The target is a YCII-related domain-containing protein from Spirosoma.

Target sequence: MKYVIHAYDHPASLDRRMAVRPAHLDYVRQLKANGQFILGGALLDPDGQMIGSMLMLELESDEQLRQYLLTDPYIVERVWDRIDVKPFRQADV

Starting nanobody, numbered sequentially along the chain: QVQLQESGGGLVQPGGSLRLSCAASGTTSRRIVMGWYRQAPGKERELVASILSDGYALYAESVEGRFTISRDNVKNTLYLQMNSLKPEDTAMYYCRDELSKSWGQGTQVTVSS

Here is the predicted structure of the unmutated complex.
């Protein structure tokens, strides 16, 4: 199952985001090595500052999604404030 | 720290319904992964239902279709609606904030004729 994740940082959390980012990217590389990362990156405000993230993951179960939400350094270190998760079906185009 | 208080347990006949509540305090936000667990006498605690992020929910197979997890972010309250209760649902029920690893004190549910 594919999942789309939209996450938004706590207000005034850019310094924390930058401090945690190396751990987050290491974790995303592990997801990619396991075939669980499709794409992702930072959401930007109009001035180009990072304000959140978008990720698309390929997971085999809801339990793997639960484990992701307990593990991502941006979640554990409270960089992200609000997280929206939706199952996703790619359009056949 | 997060403090959790369960309520709504009780004695009910088979086929009956109960609604459990879990009031959260000590934080104003970010209960990203919350769960209801249960523990029957002589058994280990088991996950019954989990609510993820924006209300995406998962259930143990034994309760799927009978139980519904939900939450009210304004009231900082987690709910478990339990329908079609069976004697094997008899247990102490606990809510948990998974990221803070906090537990409530539990509320007893007893399903007996």
């Amino acid at each position: 199952m594919k999942y789309v994740i939209h996450a938004y940082d706590h207000p005034a959390s850019l310094d924390r985001r930058m401090a945690v980012r190396p751990a987050h990217l290491d974790y995303v590389r592990q997801l990619k090595a396991n075939g669980q990362f499709i794409l992702g990156g930072a959401l930007l405000d109009p001035d180009g500052q990072m304000i959140g993230s978008m990720l698309m993951l390929e997971l085999e179960s809801d339990e793997q999604l639960r484990q992701y939400l307990l593990t991502d350094p941006y979640i554990v270190e409270r960089v992200w404030d609000r997280i929206d998760v939706k199952p996703f079906r790619q359009a056949d185009v | 720290q997060v403090q959790l208080q369960e309520s709504g347990g009780g004695l009910v006949q088979p086929g009956g319904s109960l609604r459990l509540s879990c009031a959260a305090s000590g934080t104003t936000s970010r209960r990203i992964v919350m769960g209801w667990y249960r523990q029957a006498p002589g058994k280990e605690r088991e996950l019954v239902a989990s609510i993820l992020s924006d209300g995406y929910a998962l259930y143990a197979e034994s309760v799927e279709g009978r139980f519904t997890i939900s939450r009210d972010n304004v009231k900082n309250t987690l709910y478990l609606q339990m329908n079609s209760l069976k004697p094997e649902d008899t247990a102490m029920y606990y809510c948990r904030d998974e990221l803070s690893k906090s537990w409530g004190q539990g509320t007893q549910v007893t399903v007996s004729s």

All structures and outcomes here were computed, and none was tested by experiment.

## Mutant 1: S29R + S53G

The binder's S29, in CDR1, had no steady contact, while S53, in CDR2, lay against target I83 and hydrogen-bonded to its backbone. The pair was predicted to be helpful and became the running best.

R29 rested against target R78 despite their like charges. G53 only grazed target I83, and binder D54 gained a salt bridge to target R82. Glycine may have let CDR2 settle against this strand, though the pair could not separate the two effects.

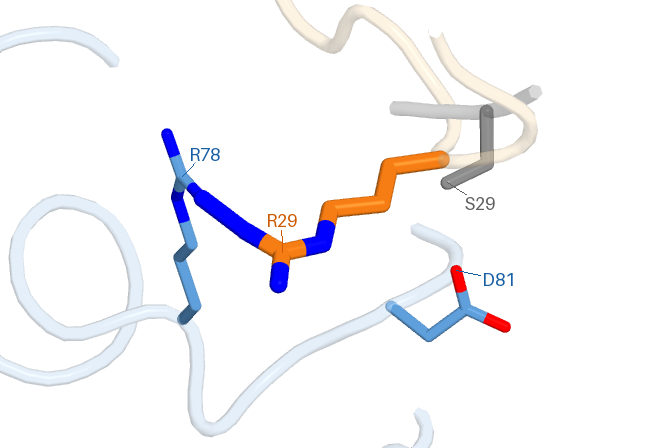
S29R near target R78 and D81, with the old side chain gray, the new one orange and target residues blue. Each close-up shows one of several predicted models, with close polar atoms joined by dashes; the text follows the consensus of the predictions, so the two can differ.

## Mutant 2: I32T + L52F

I32 in CDR1 touched target I83, and L52 in CDR2 lay on the target helix at L65, R66 and L69. This mutant ranked far lower and was discarded.

T32 made no steady contact. F52 kept target L69 and reached V85, but left L65 and R66. A smaller, polar residue and a bulky ring could each have spoiled the hydrophobic fit.

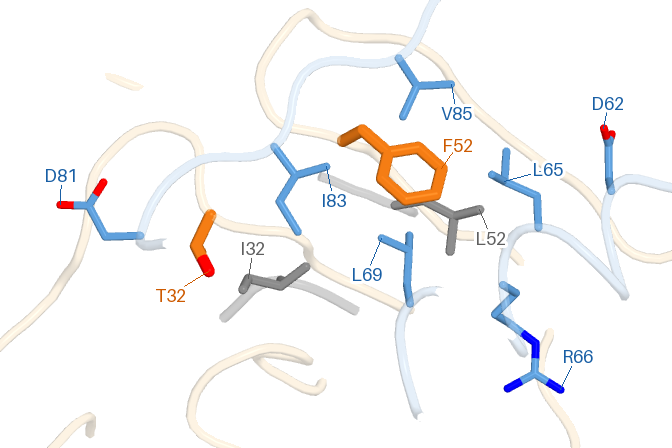
I32T + L52F, with target residues including L65, L69, I83 and V85.

## Mutant 3: L58M

L58 in CDR2 sat against target D62 and R66. Methionine ranked about level, so the running best stood.

M58 kept both contacts and added target E63, probably through its longer reach, without evident benefit.

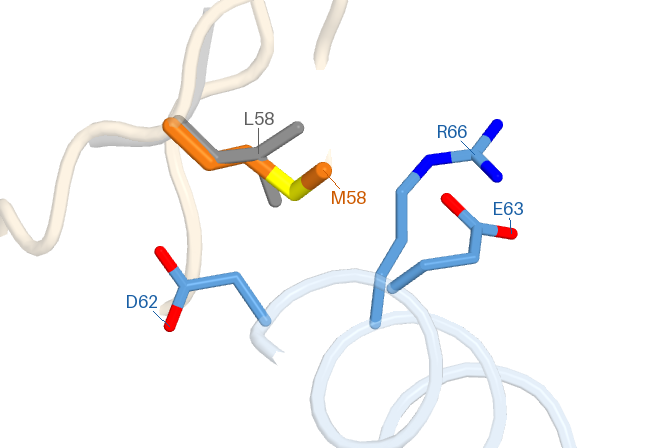
L58M beside target D62, E63 and R66.

## Mutant 4: G55D

G55 in CDR2 had no steady partner. The change was predicted to be helpful and was carried forward.

D55 lay near target D84, a like charge, and binder Y56 gained contact with target V85. Charge pairing could not explain the gain, but replacing a flexible glycine may have steadied the loop.

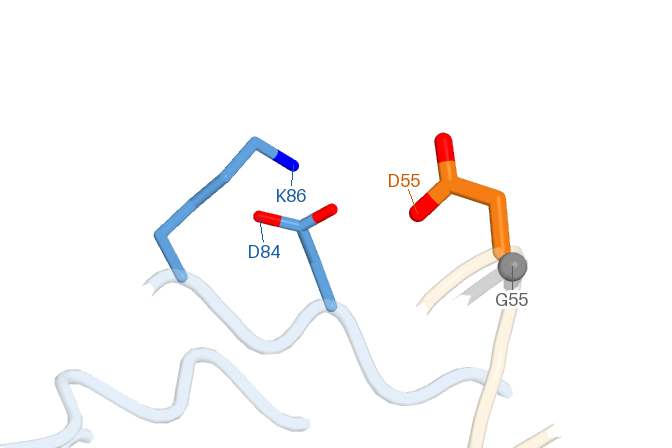
G55D near target D84 and K86.

## Mutant 5: L52I

L52 contacted target L65, R66 and L69. Its isomer ranked lower, and leucine stayed.

I52 touched the same residues, but binder V33 lost target L69, and binder D54 lost its backbone hydrogen bond to target I83. Branching closer to the backbone probably displaced these neighbours.

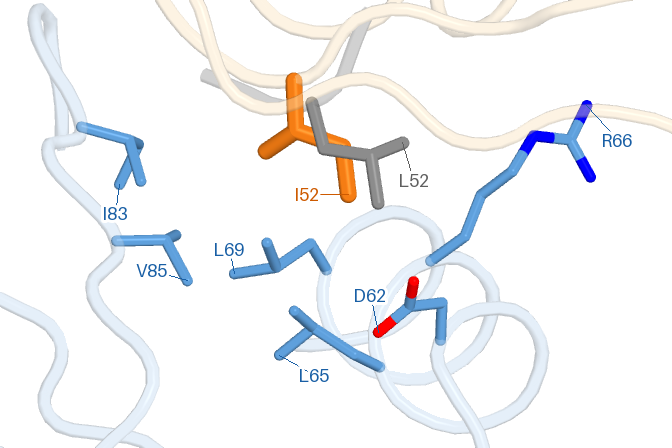
L52I, with target residues including L65, R66 and L69.

## Mutant 6: L58M

L58 still touched target D62 and R66, now in a binder carrying D55. Here methionine ranked higher and joined the running best.

M58 again added target E63, so its contacts did not explain the difference from mutant 3. The altered CDR2 may have mattered, or simply variation between predictions.

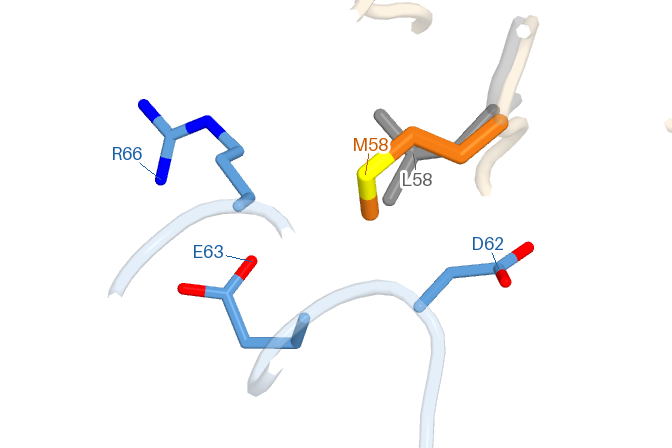
L58M alongside target D62, E63 and R66.

## Mutant 7: R30Q

R30 in CDR1 leaned on target R82. The change was predicted to be harmless but was not kept.

Q30 instead touched target R78 and hydrogen-bonded to the backbone of target I75 and W80. The two arrangements were apparently worth about the same.

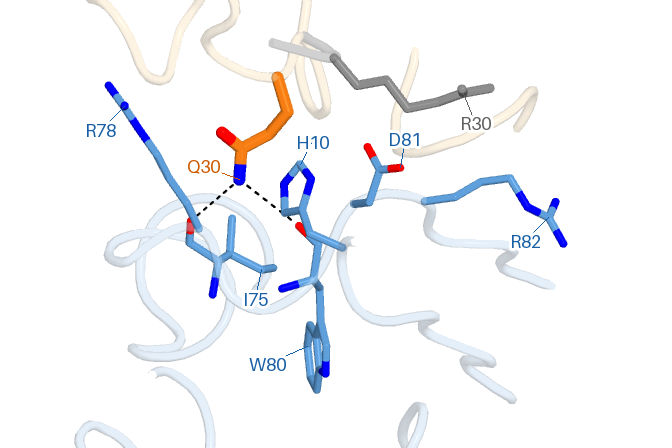
R30Q, with target residues including I75, R78, W80 and R82.

## Mutant 8: V33D + M58N

V33 in CDR1 covered target L69 and L70, while M58 touched target D62, E63 and R66. Together the changes were predicted to be very harmful, and both were dropped.

D33 left the leucines for a salt bridge with target R66, and N58 hydrogen-bonded to target D62. Binder Y37 lost its hydrogen bond to target R66, and binder I32 lost target I83. The new polar bonds probably could not repay the lost packing.

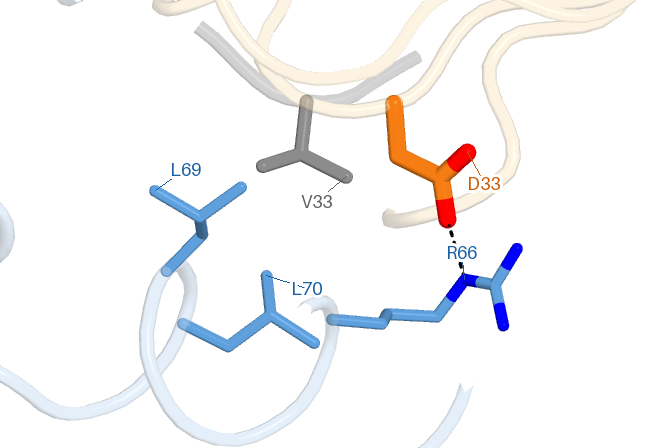
V33D near target R66, L69 and L70.

## Mutant 9: T28S

T28 in CDR1 had no steady target contact. Serine left the ranking essentially unchanged and was not adopted.

S28 was equally detached, which likely explained the tolerance.

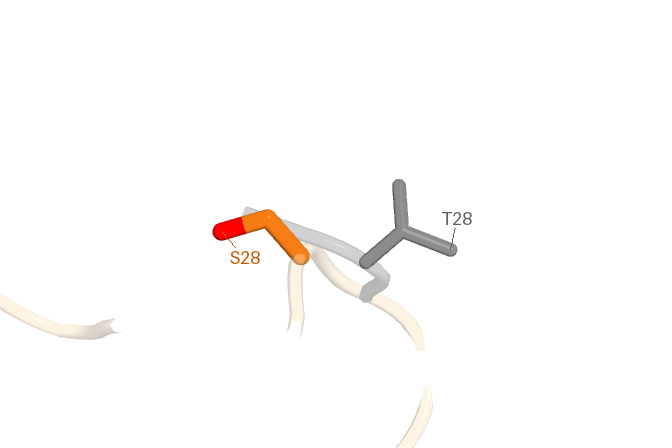
T28S, with no target residue close enough to be drawn.

## Mutant 10: V33I + D55N

V33 rested on target L69 and L70, and D55 sat near target D84. The pair ranked below the running best and was set aside.

I33 kept both leucines, while N55 only brushed target D84. Removing a like-charge pairing did not ensure a gain, and the contacts did not reveal which change was costly.

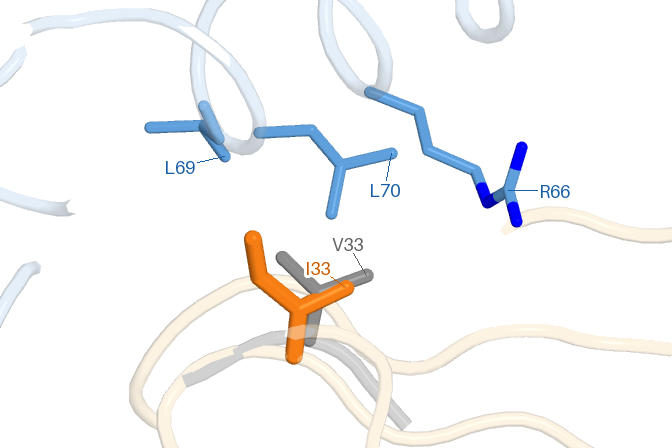
V33I beside target R66, L69 and L70.

## Mutant 11: R30L

R30 lay against target R82. Leucine was predicted to be harmless, and the running best remained.

L30 had no steady contact, but binder R31 reached target R78 and the backbone of target I75. CDR1 seemed able to swap one peripheral contact for another.

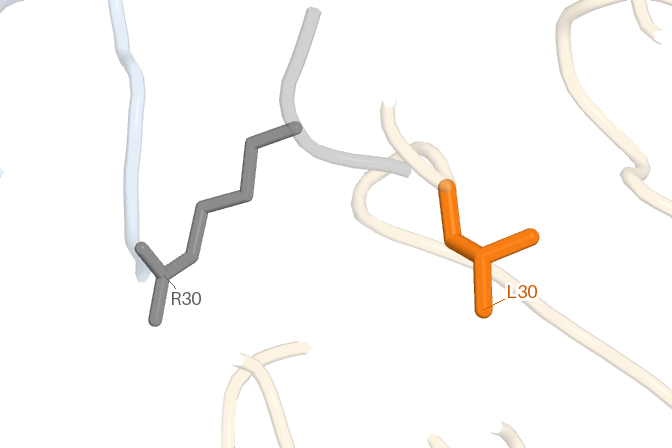
R30L, with the old binder laid onto the new pose and no target residue close enough to be drawn.

## Mutant 12: R29F + R30Q

R29 touched target R78, and R30 touched target R82. Replacing both made little difference to the ranking, so neither change was kept.

F29 found no steady partner, while Q30 took over target R78. Neither arginine appeared essential.

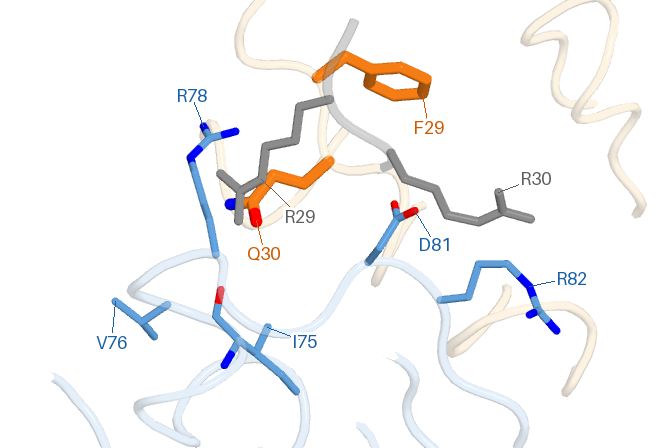
R29F + R30Q, with target residues including R78, D81 and R82.

## Mutant 13: L52I + E98Y

L52 lay on target L65, R66 and L69. E98 in CDR3 formed a salt bridge with target R66 and touched L70. The combination was predicted to be very harmful and was rejected.

I52 kept those helix contacts. Y98 touched target R66 and L70 without a salt bridge, and binder framework residues Y37 and L47 both lost target R66. L52I alone had cost less, in an earlier background, so disrupting the network around this arginine probably added to the damage.

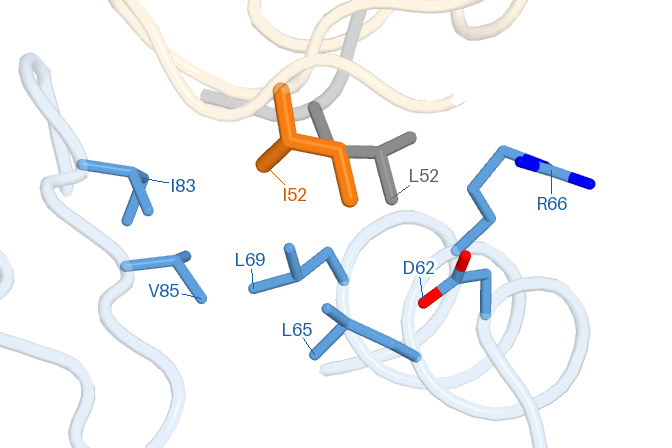
L52I, with target residues including L65, R66, L69 and I83.

## Mutant 14: D54M

D54 in CDR2 made a salt bridge with target R82 and a backbone hydrogen bond with target I83, and lay near target D84. Methionine ranked about the same and was not carried forward.

M54 touched target R82 and D84 and kept the backbone bond, while binder R30 gained a salt bridge to target D81. The charge at position 54 therefore seemed dispensable.

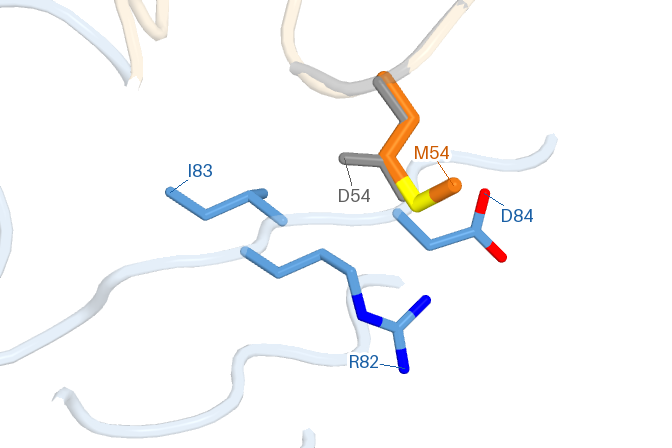
D54M against target R82, I83 and D84.

## Mutant 15: G53S

G53 made only faint contact with target L69 and I83. Restoring serine was predicted to be harmful, so glycine stayed.

S53 touched target D84 and V85 and hydrogen-bonded to the latter's backbone. However, binder D54 lost both its salt bridge to target R82 and its backbone bond to target I83. Given mutant 14, the backbone bond was probably the greater loss. Glycine had likely contributed to the gain in mutant 1.

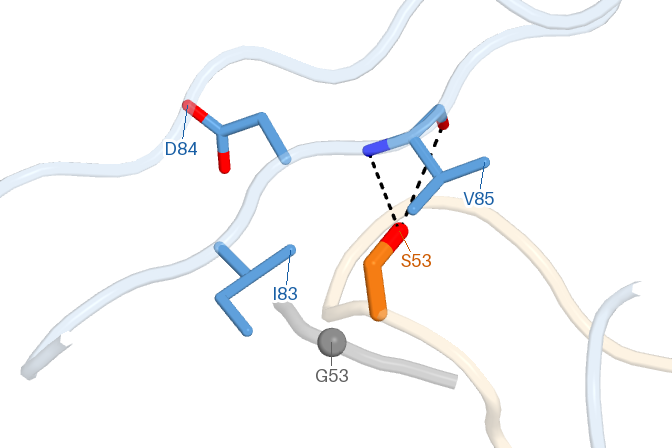
G53S near target I83, D84 and V85.

## Mutant 16: D55R

D55 sat close to the like charge of target D84. The charge reversal was predicted to be harmless, and the running best was retained.

R55 formed a salt bridge with target D84 but approached positively charged target K86, perhaps cancelling the benefit. Both charges ranking alike fitted the idea that replacing glycine had mattered more than electrostatics.

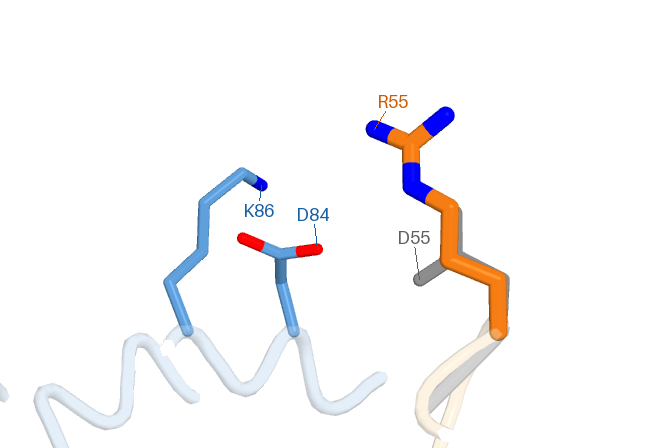
D55R near target D84 and K86.

## What the predictions favor

The best design was mutant 6, carrying S29R + S53G + G55D + M58 from the L58M change. It ranked far above the start, with a confidently predicted interface.

Final sequence: QVQLQESGGGLVQPGGSLRLSCAASGTTRRRIVMGWYRQAPGKERELVASILGDDYAMYAESVEGRFTISRDNVKNTLYLQMNSLKPEDTAMYYCRDELSKSWGQGTQVTVSS

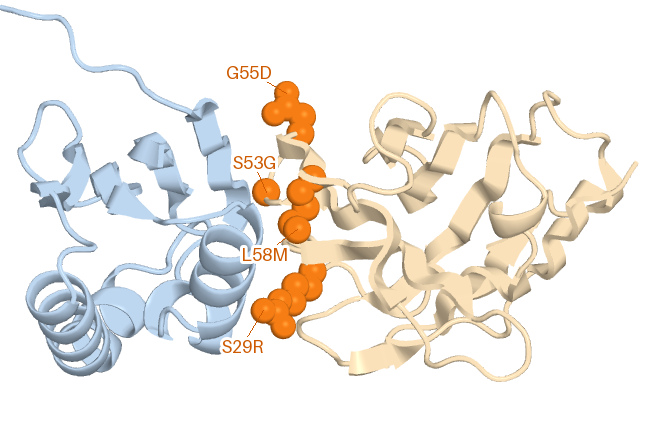
The final complex, with the target pale blue, the binder pale orange and side chains that differ from the start as orange spheres.

The predictions favored aliphatic side chains over the target's hydrophobic patch: binder L52 on L65 and L69, V33 on L69 and L70, and I32 on I83. Target R66 was best served by acidic E98, hydrogen-bonding Y37 and hydrophobic L47. Binder Y56 and L99 made further contacts but were never varied.

In CDR2, the models preferred glycine at 53, a backbone bond from 54 to target I83, either aspartate or arginine at 55 and, in the later background, methionine at 58. Binder positions 28 to 30 were tolerant.

Isoleucine at 52 and serine at 53 were each disfavored. On the evidence of paired changes only, so were an aromatic at 52 or 98, polar residues at 32, 33 or 58, and V33I + D55N. New polar bonds did not make up for disturbing the packing or the loop's fit against the target strand.